# A nanobody against 2-iminobutanoate/2-iminopropanoate deaminase

Target sequence: MRVLQPAEWSKPRGFSHGVAFDGPGKWIVLAGQTGGENGEYQPDMAAQVGTALKRIVKLLGEAGAGPEHIVRLTWYLTSRSEYEAAGGGIGAAWKETLGRNFPPSTLLYIDGLVDQRAKVEIEVTAFVPGA

Starting nanobody, numbered sequentially along its chain: QVQLVETGGGLVQAGGSLRLSCVASGGKLRIYAMGWFRQAPGKERDFVAGISMSDGTAYYQDSVKGRFTISRDNAKNTVYLQMNSLKPEDTAVYYCKAELLSGGMITFDLGVWGRGTLVTVSS

Structure prediction before any mutation:
């Protein structure tokens, strides 16, 4: 797996511009995960991010993968100001689940999610290289 | 280069109050969010409170909700942390942090940090 970084570009902080793969492996494509669990949503965005990331790690584990195998991550957020304010809490949730893995990422603010209580949905693709 | 300078730390009795300030200077980059973190001796740096610089929406760690208030003065590129009902467990070095990346992923130990200001709460 090769990280893509043009020499003349600034290095990104908290994500990668891209990754490239050669050879065989296992693709893992996950449905988007919200912060909901057992029919409940915690009221704050950082707690919902934590739940969504924990669910993602659990799903990766079902396929024999970990956070280091994530190659694409997309955030769907319902509030710019909540995300901006909760950055430290979101960072703590990230460290607890994904550690220092910073895959290629897209972050979008959207009008809403299917469940009106949801403040975040996170979509992940992973790749486990073969030998 | 954006620089952050914290002030307002000191020694205070339990139940007392302090107000911290963080002034951002230098650089022409827009600051999208600011926040406070703290580090007690022998512990990791923990998030305390954050604020959106666009509309003033605030977020607090559970342990400080109702006691601490974060606020901003965008004209001065300054954020404040009003700390009331202080407890000995609030003793720490308090660090200001600024996020300069629009839509950036706000993660642990990334962004621009201040030097810190010591808060000591005695029994």

All structures and binding effects described here come from computation, and none has been measured.

## CDR2, CDR3 and the helical face

Step 1 mutates the nanobody's S52 to give S52F, and predicted binding is much weaker. This CDR2 serine lies against the target's helical S81 and E84 and hydrogen-bonds to E84. Phenylalanine loses the hydroxyl and is probably too bulky. The variant cannot be placed reliably, so the starting design remains the current lead.

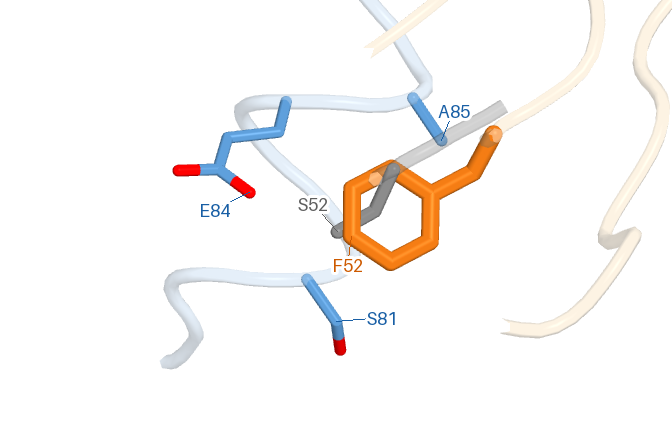
S52F near target S81, E84 and A85, with the old side chain gray, the new one orange and target residues blue. In every panel, a dashed line is a polar contact in that particular model; the text counts only contacts that most of the models share.

Step 2, Y59W/G104L/M105Y, is far inferior by the score. In the lead, Y59 hydrogen-bonds to target D44, G104's backbone bonds to target Y83, and M105 meets target G14, W75 and W94. Three larger side chains may crowd the interface, but no dependable complex emerges to show where.

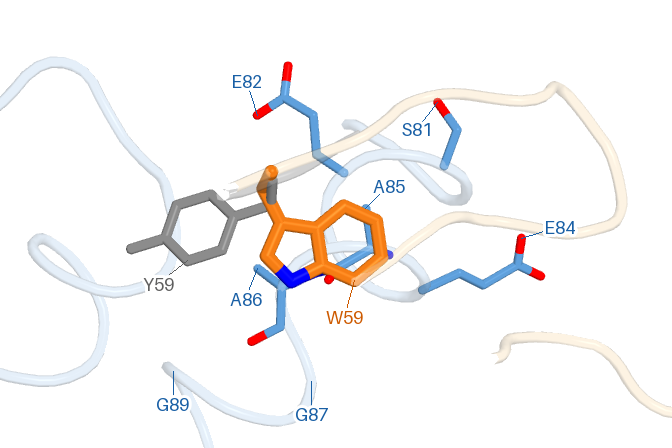
Y59W overlaid on the earlier pose, near target E84, A85 and A86.

In step 3, L29S/D55G has a negative predicted effect. CDR1 position 29 makes no lasting contact with either side chain. In CDR2, glycine gives up D55's hydrogen bond to target S81, a plausible cost despite new contacts elsewhere with target E84 and R13.

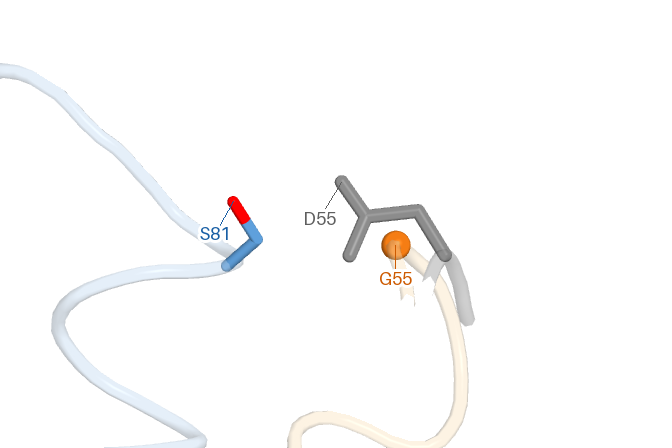
D55G beside target S81.

Step 4 tries S52F/G111N, and predicted binding is far weaker. Again the binding mode is unresolved. S52F does comparable harm alone, so little can be learned about CDR3's G111, which has no stable contact at this stage.

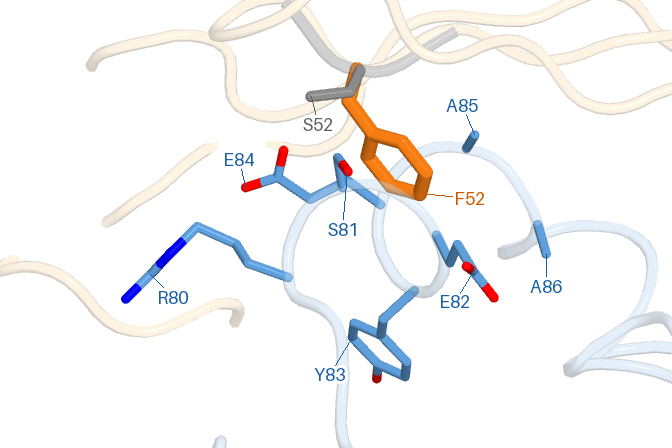
S52F overlaid on the earlier pose, near target S81, E84 and A85.

With G50R/G103R/F108G in step 5, the predicted effect is strongly negative. The original residues only graze the target: G50 at A85, G103 at L107 and Y109, and F108 at G91. Two long, charged arginines may not fit where glycines did, and an aromatic ring disappears too. Without a trustworthy model, these causes cannot be separated.

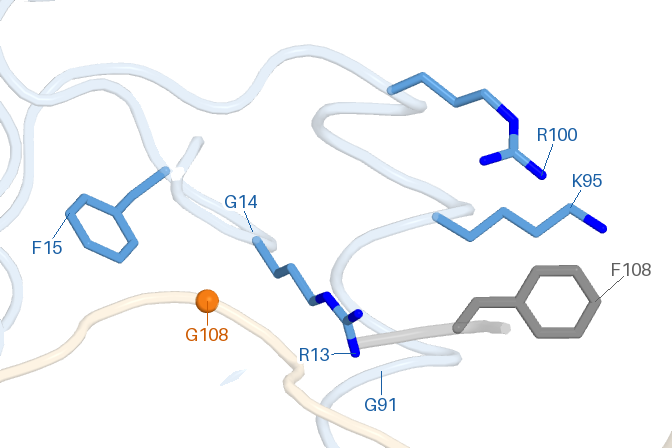
F108G overlaid on the earlier pose, with target R13, G14, F15, G91 and K95.

## CDR3 and CDR2 at the helix flanks

Step 6 introduces M105G/D109E/L110N in CDR3, and predicted binding is stronger. Position 105 gives up its contacts with target G14, W75 and W94, and position 110 loosens from target R13. The longer E109, however, reaches target G14 and F102, where aspartate had no lasting partner.

The pose shifts as well. Nanobody G104 and I106 lose their backbone bonds to target Y83, while I106 gains target S105, F108 gains target G87, and Y32 gains target E84. The loop probably finds a better overall fit, and all three mutations enter the current lead together.

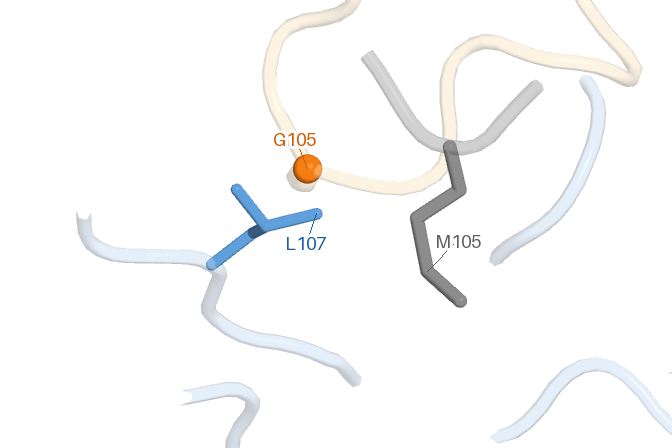
M105G near target L107, with the old binder overlaid on the new pose.

Step 7, Y59S, is inferior by the score. The CDR2 tyrosine spans target D44, A46, A85 and A86 and hydrogen-bonds to D44. Serine keeps only A85 and A86. Although it also has a hydroxyl, it seems too short to bridge from the helix to the D44 loop.

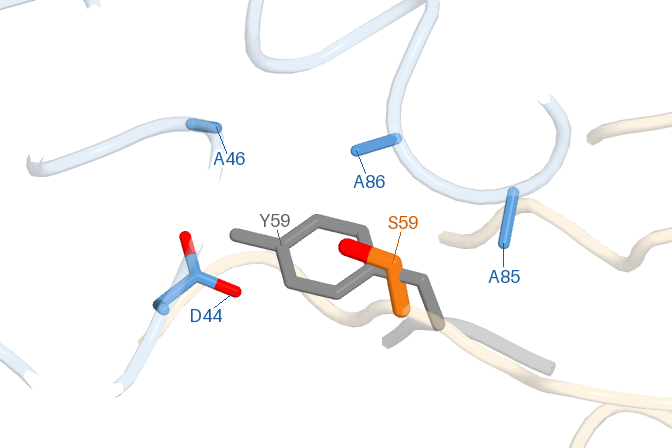
Y59S with target D44, A46, A85 and A86.

Predicted binding is much weaker for S52T/Y59P in step 8, and the model settles on no reliable arrangement. Threonine adds a methyl where S52 bonds to target E84. Proline removes Y59's ring and constrains the backbone. Either could disturb CDR2.

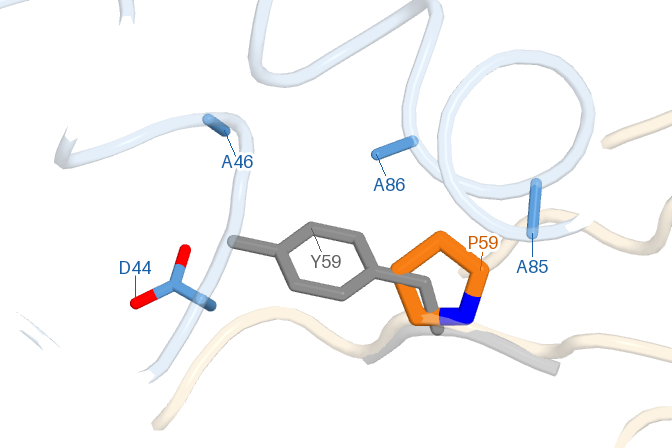
Y59P overlaid on the earlier pose, with target D44, A46, A85 and A86.

T57L, in step 9, leaves predicted binding about the same. This CDR2 threonine hydrogen-bonds to target S81, whereas leucine rests against S81 and E82. Added packing may offset the lost bond. The lead keeps threonine.

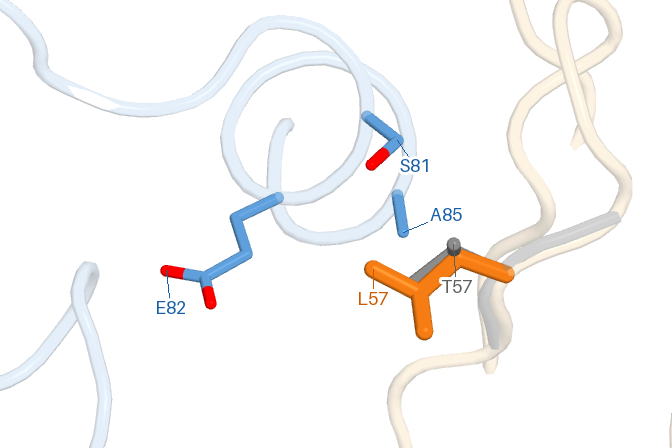
T57L with target S81, E82 and A85.

For step 10, G105T/G111S, the predicted effect is negative. Position 105 trades faint contacts with target Y83 and L107 for one with F15, and position 111 loses the backbone bond to target R13 that it makes in the lead. Nanobody F108 also lets go of target G91 and W94, and E109 of target G14. One or both glycines may help CDR3 take its shape.

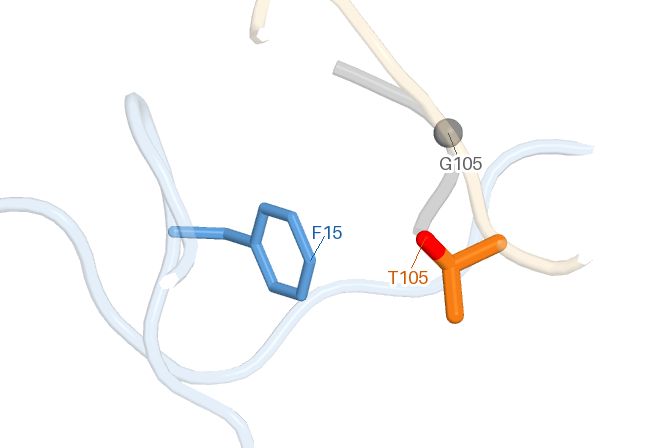
G105T near target F15, with the old binder overlaid on the new pose.

Step 11, G104R/F108L/G111F, is much inferior by the score and yields no credible complex. In the lead, F108 covers target G87, I90, G91 and W94, a patch whose glycines leave room for a broad ring. Leucine may cover it less well, but bulk at G104, near target F15, S105 and T106, or at G111 could equally be responsible.

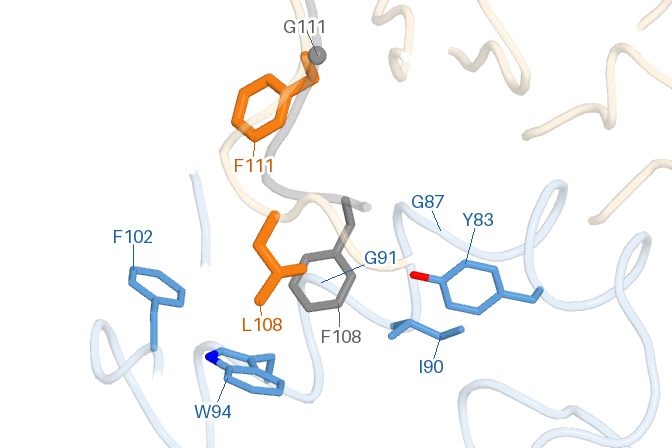
F108L/G111F with target Y83, G87, I90, G91, W94 and F102.

## CDR1 and the acidic residues E84 and D44

Step 12 makes Y32T in CDR1, and the predicted effect is positive. Tyrosine and threonine both lie against target E84, so the contacts do not explain the gain. T32 joins the current lead.

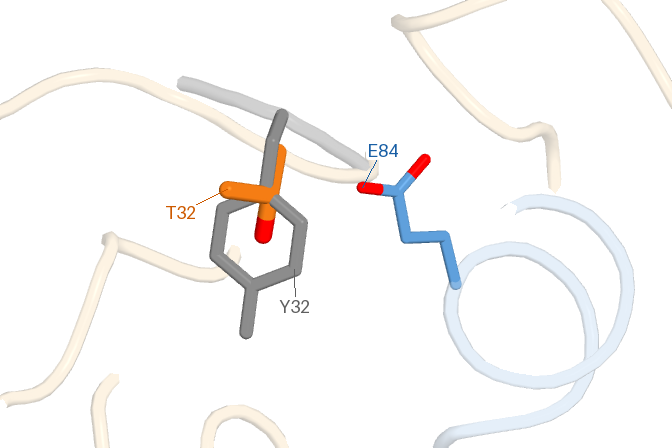
Y32T beside target E84.

In step 13, T32H makes essentially no difference to predicted binding. Histidine also meets target E84, showing that the position can accommodate a ring. The lead retains T32.

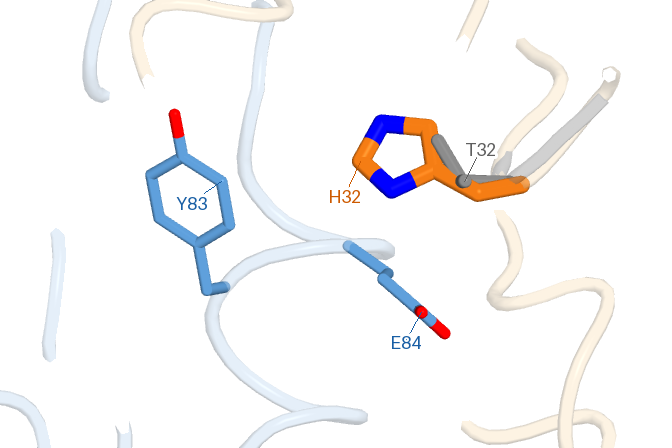
T32H with target Y83 and E84.

Step 14 combines Y59R/G104A, and predicted binding is far weaker. Arginine forms a salt bridge with target D44 and keeps A85 and A86, but loses A46. A104 presses against target F15, which glycine only brushed. Meanwhile, the salt bridge between nanobody framework E44 and target K95 disappears. Either mutation might unsettle the fit, and the new charge pair does not make up for it.

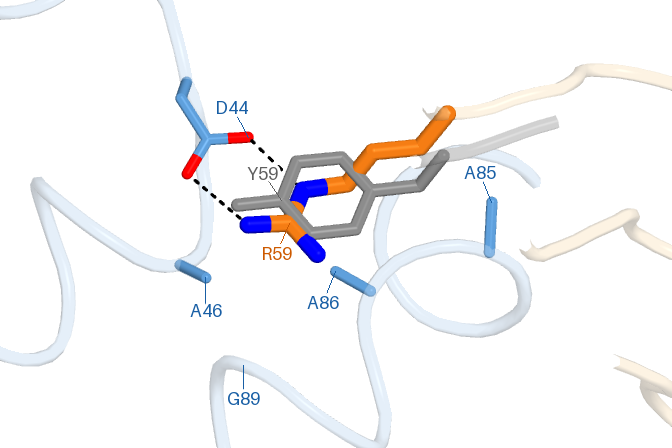
Y59R with target D44, A46, A85, A86 and G89.

## CDR3, the R13 loop and the strands

Step 15 tests the reversion E109D, which is inferior by the score. Glutamate contacts target G14 and F102, and its backbone bonds to target R13. Aspartate merely skims R13, and nanobody G105 and T107 lose the backbone bonds to target Y83 that they make in the lead. Since the charge is unchanged, the extra methylene probably helps seat the loop. This supports a contribution from D109E in step 6.

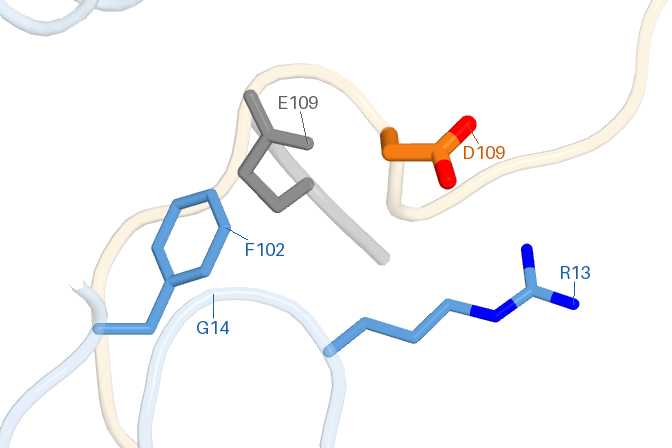
E109D with target R13, G14 and F102.

G111P, in step 16, has a large negative predicted effect. Glycine's backbone bonds to target R13, while the proline variant has no dependable placement. Proline is rigid and lacks an amide hydrogen, so it may prevent the geometry this bond needs.

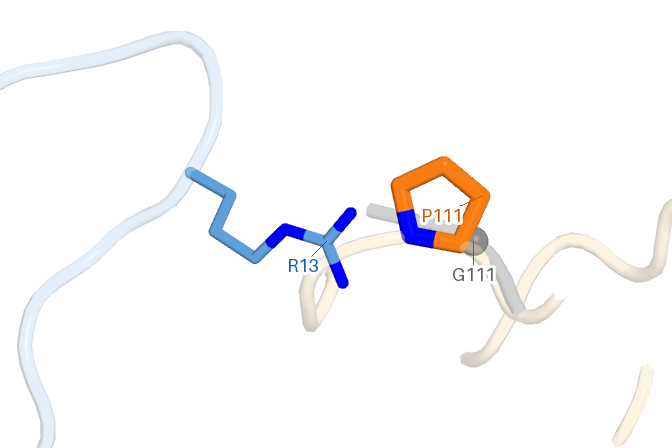
G111P overlaid on the earlier pose, near target R13.

Step 17 pairs T57Y/I106P, and predicted binding is stronger. Tyrosine gives up the hydrogen bond to target S81 but extends across S81, E82 and A85. Proline keeps target S105 and exchanges G14 and W75 for F15. Nanobody G104 gains a backbone-to-backbone bond with target L107, and T107 adds a bond to target Y83 as G105 loses its own. Wider helix coverage and a stiffer CDR3 could both help, though neither mutation is tested alone. Both are kept.

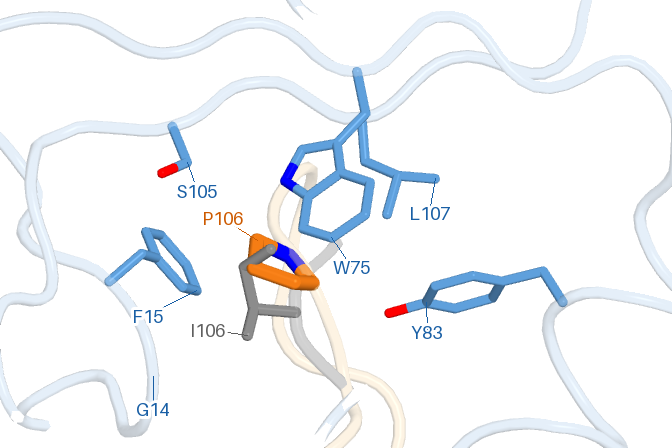
I106P with target G14, F15, W75, Y83, S105 and L107.

## The whole interface

The best design carries Y32T/T57Y/M105G/I106P/D109E/L110N. It is far superior to the start by the score, and its interface is modelled with confidence.

Final sequence: QVQLVETGGGLVQAGGSLRLSCVASGGKLRITAMGWFRQAPGKERDFVAGISMSDGYAYYQDSVKGRFTISRDNAKNTVYLQMNSLKPEDTAVYYCKAELLSGGGPTFENGVWGRGTLVTVSS

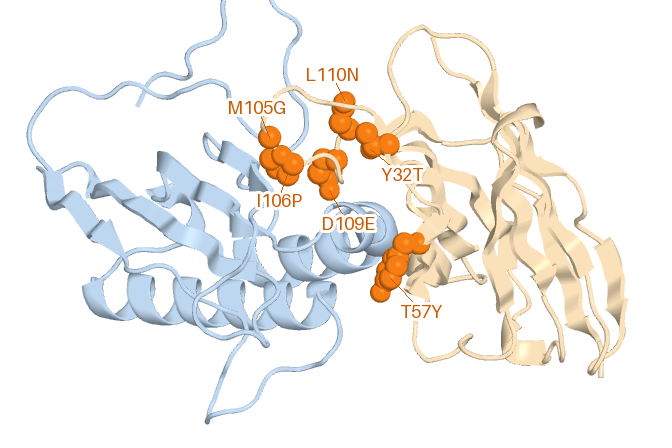
The final complex, with the target pale blue, the nanobody pale orange and side chains that differ from the start as orange spheres.

Along the target's helix, the predictions favor small polar residues facing S81 and E84: nanobody S52, S54 and D55 supply hydrogen bonds, with threonine or histidine nearby at 32. Position 57 accepts larger side chains. Tyrosine is the preferred residue tried at 59, where it spans target D44, A46, A85 and A86. In the framework, F37 and F47 cover target G88, and E44 pairs with target K95.

In CDR3, the favored design places aromatic F108 over target W75, G87, I90, G91 and W94, and P106 against target F15 and S105. Position 109 prefers the reach of glutamate toward target G14 and F102. Nanobody G104, T107 and G111 anchor the loop through hydrogen bonds to target L107, Y83 and R13, respectively.

The predictions argue most directly against phenylalanine at 52, serine at 59, aspartate at 109 and proline at 111. Adding side chains at the lead's glycines 104 and 105 also looks risky, although that evidence comes only from combined mutations.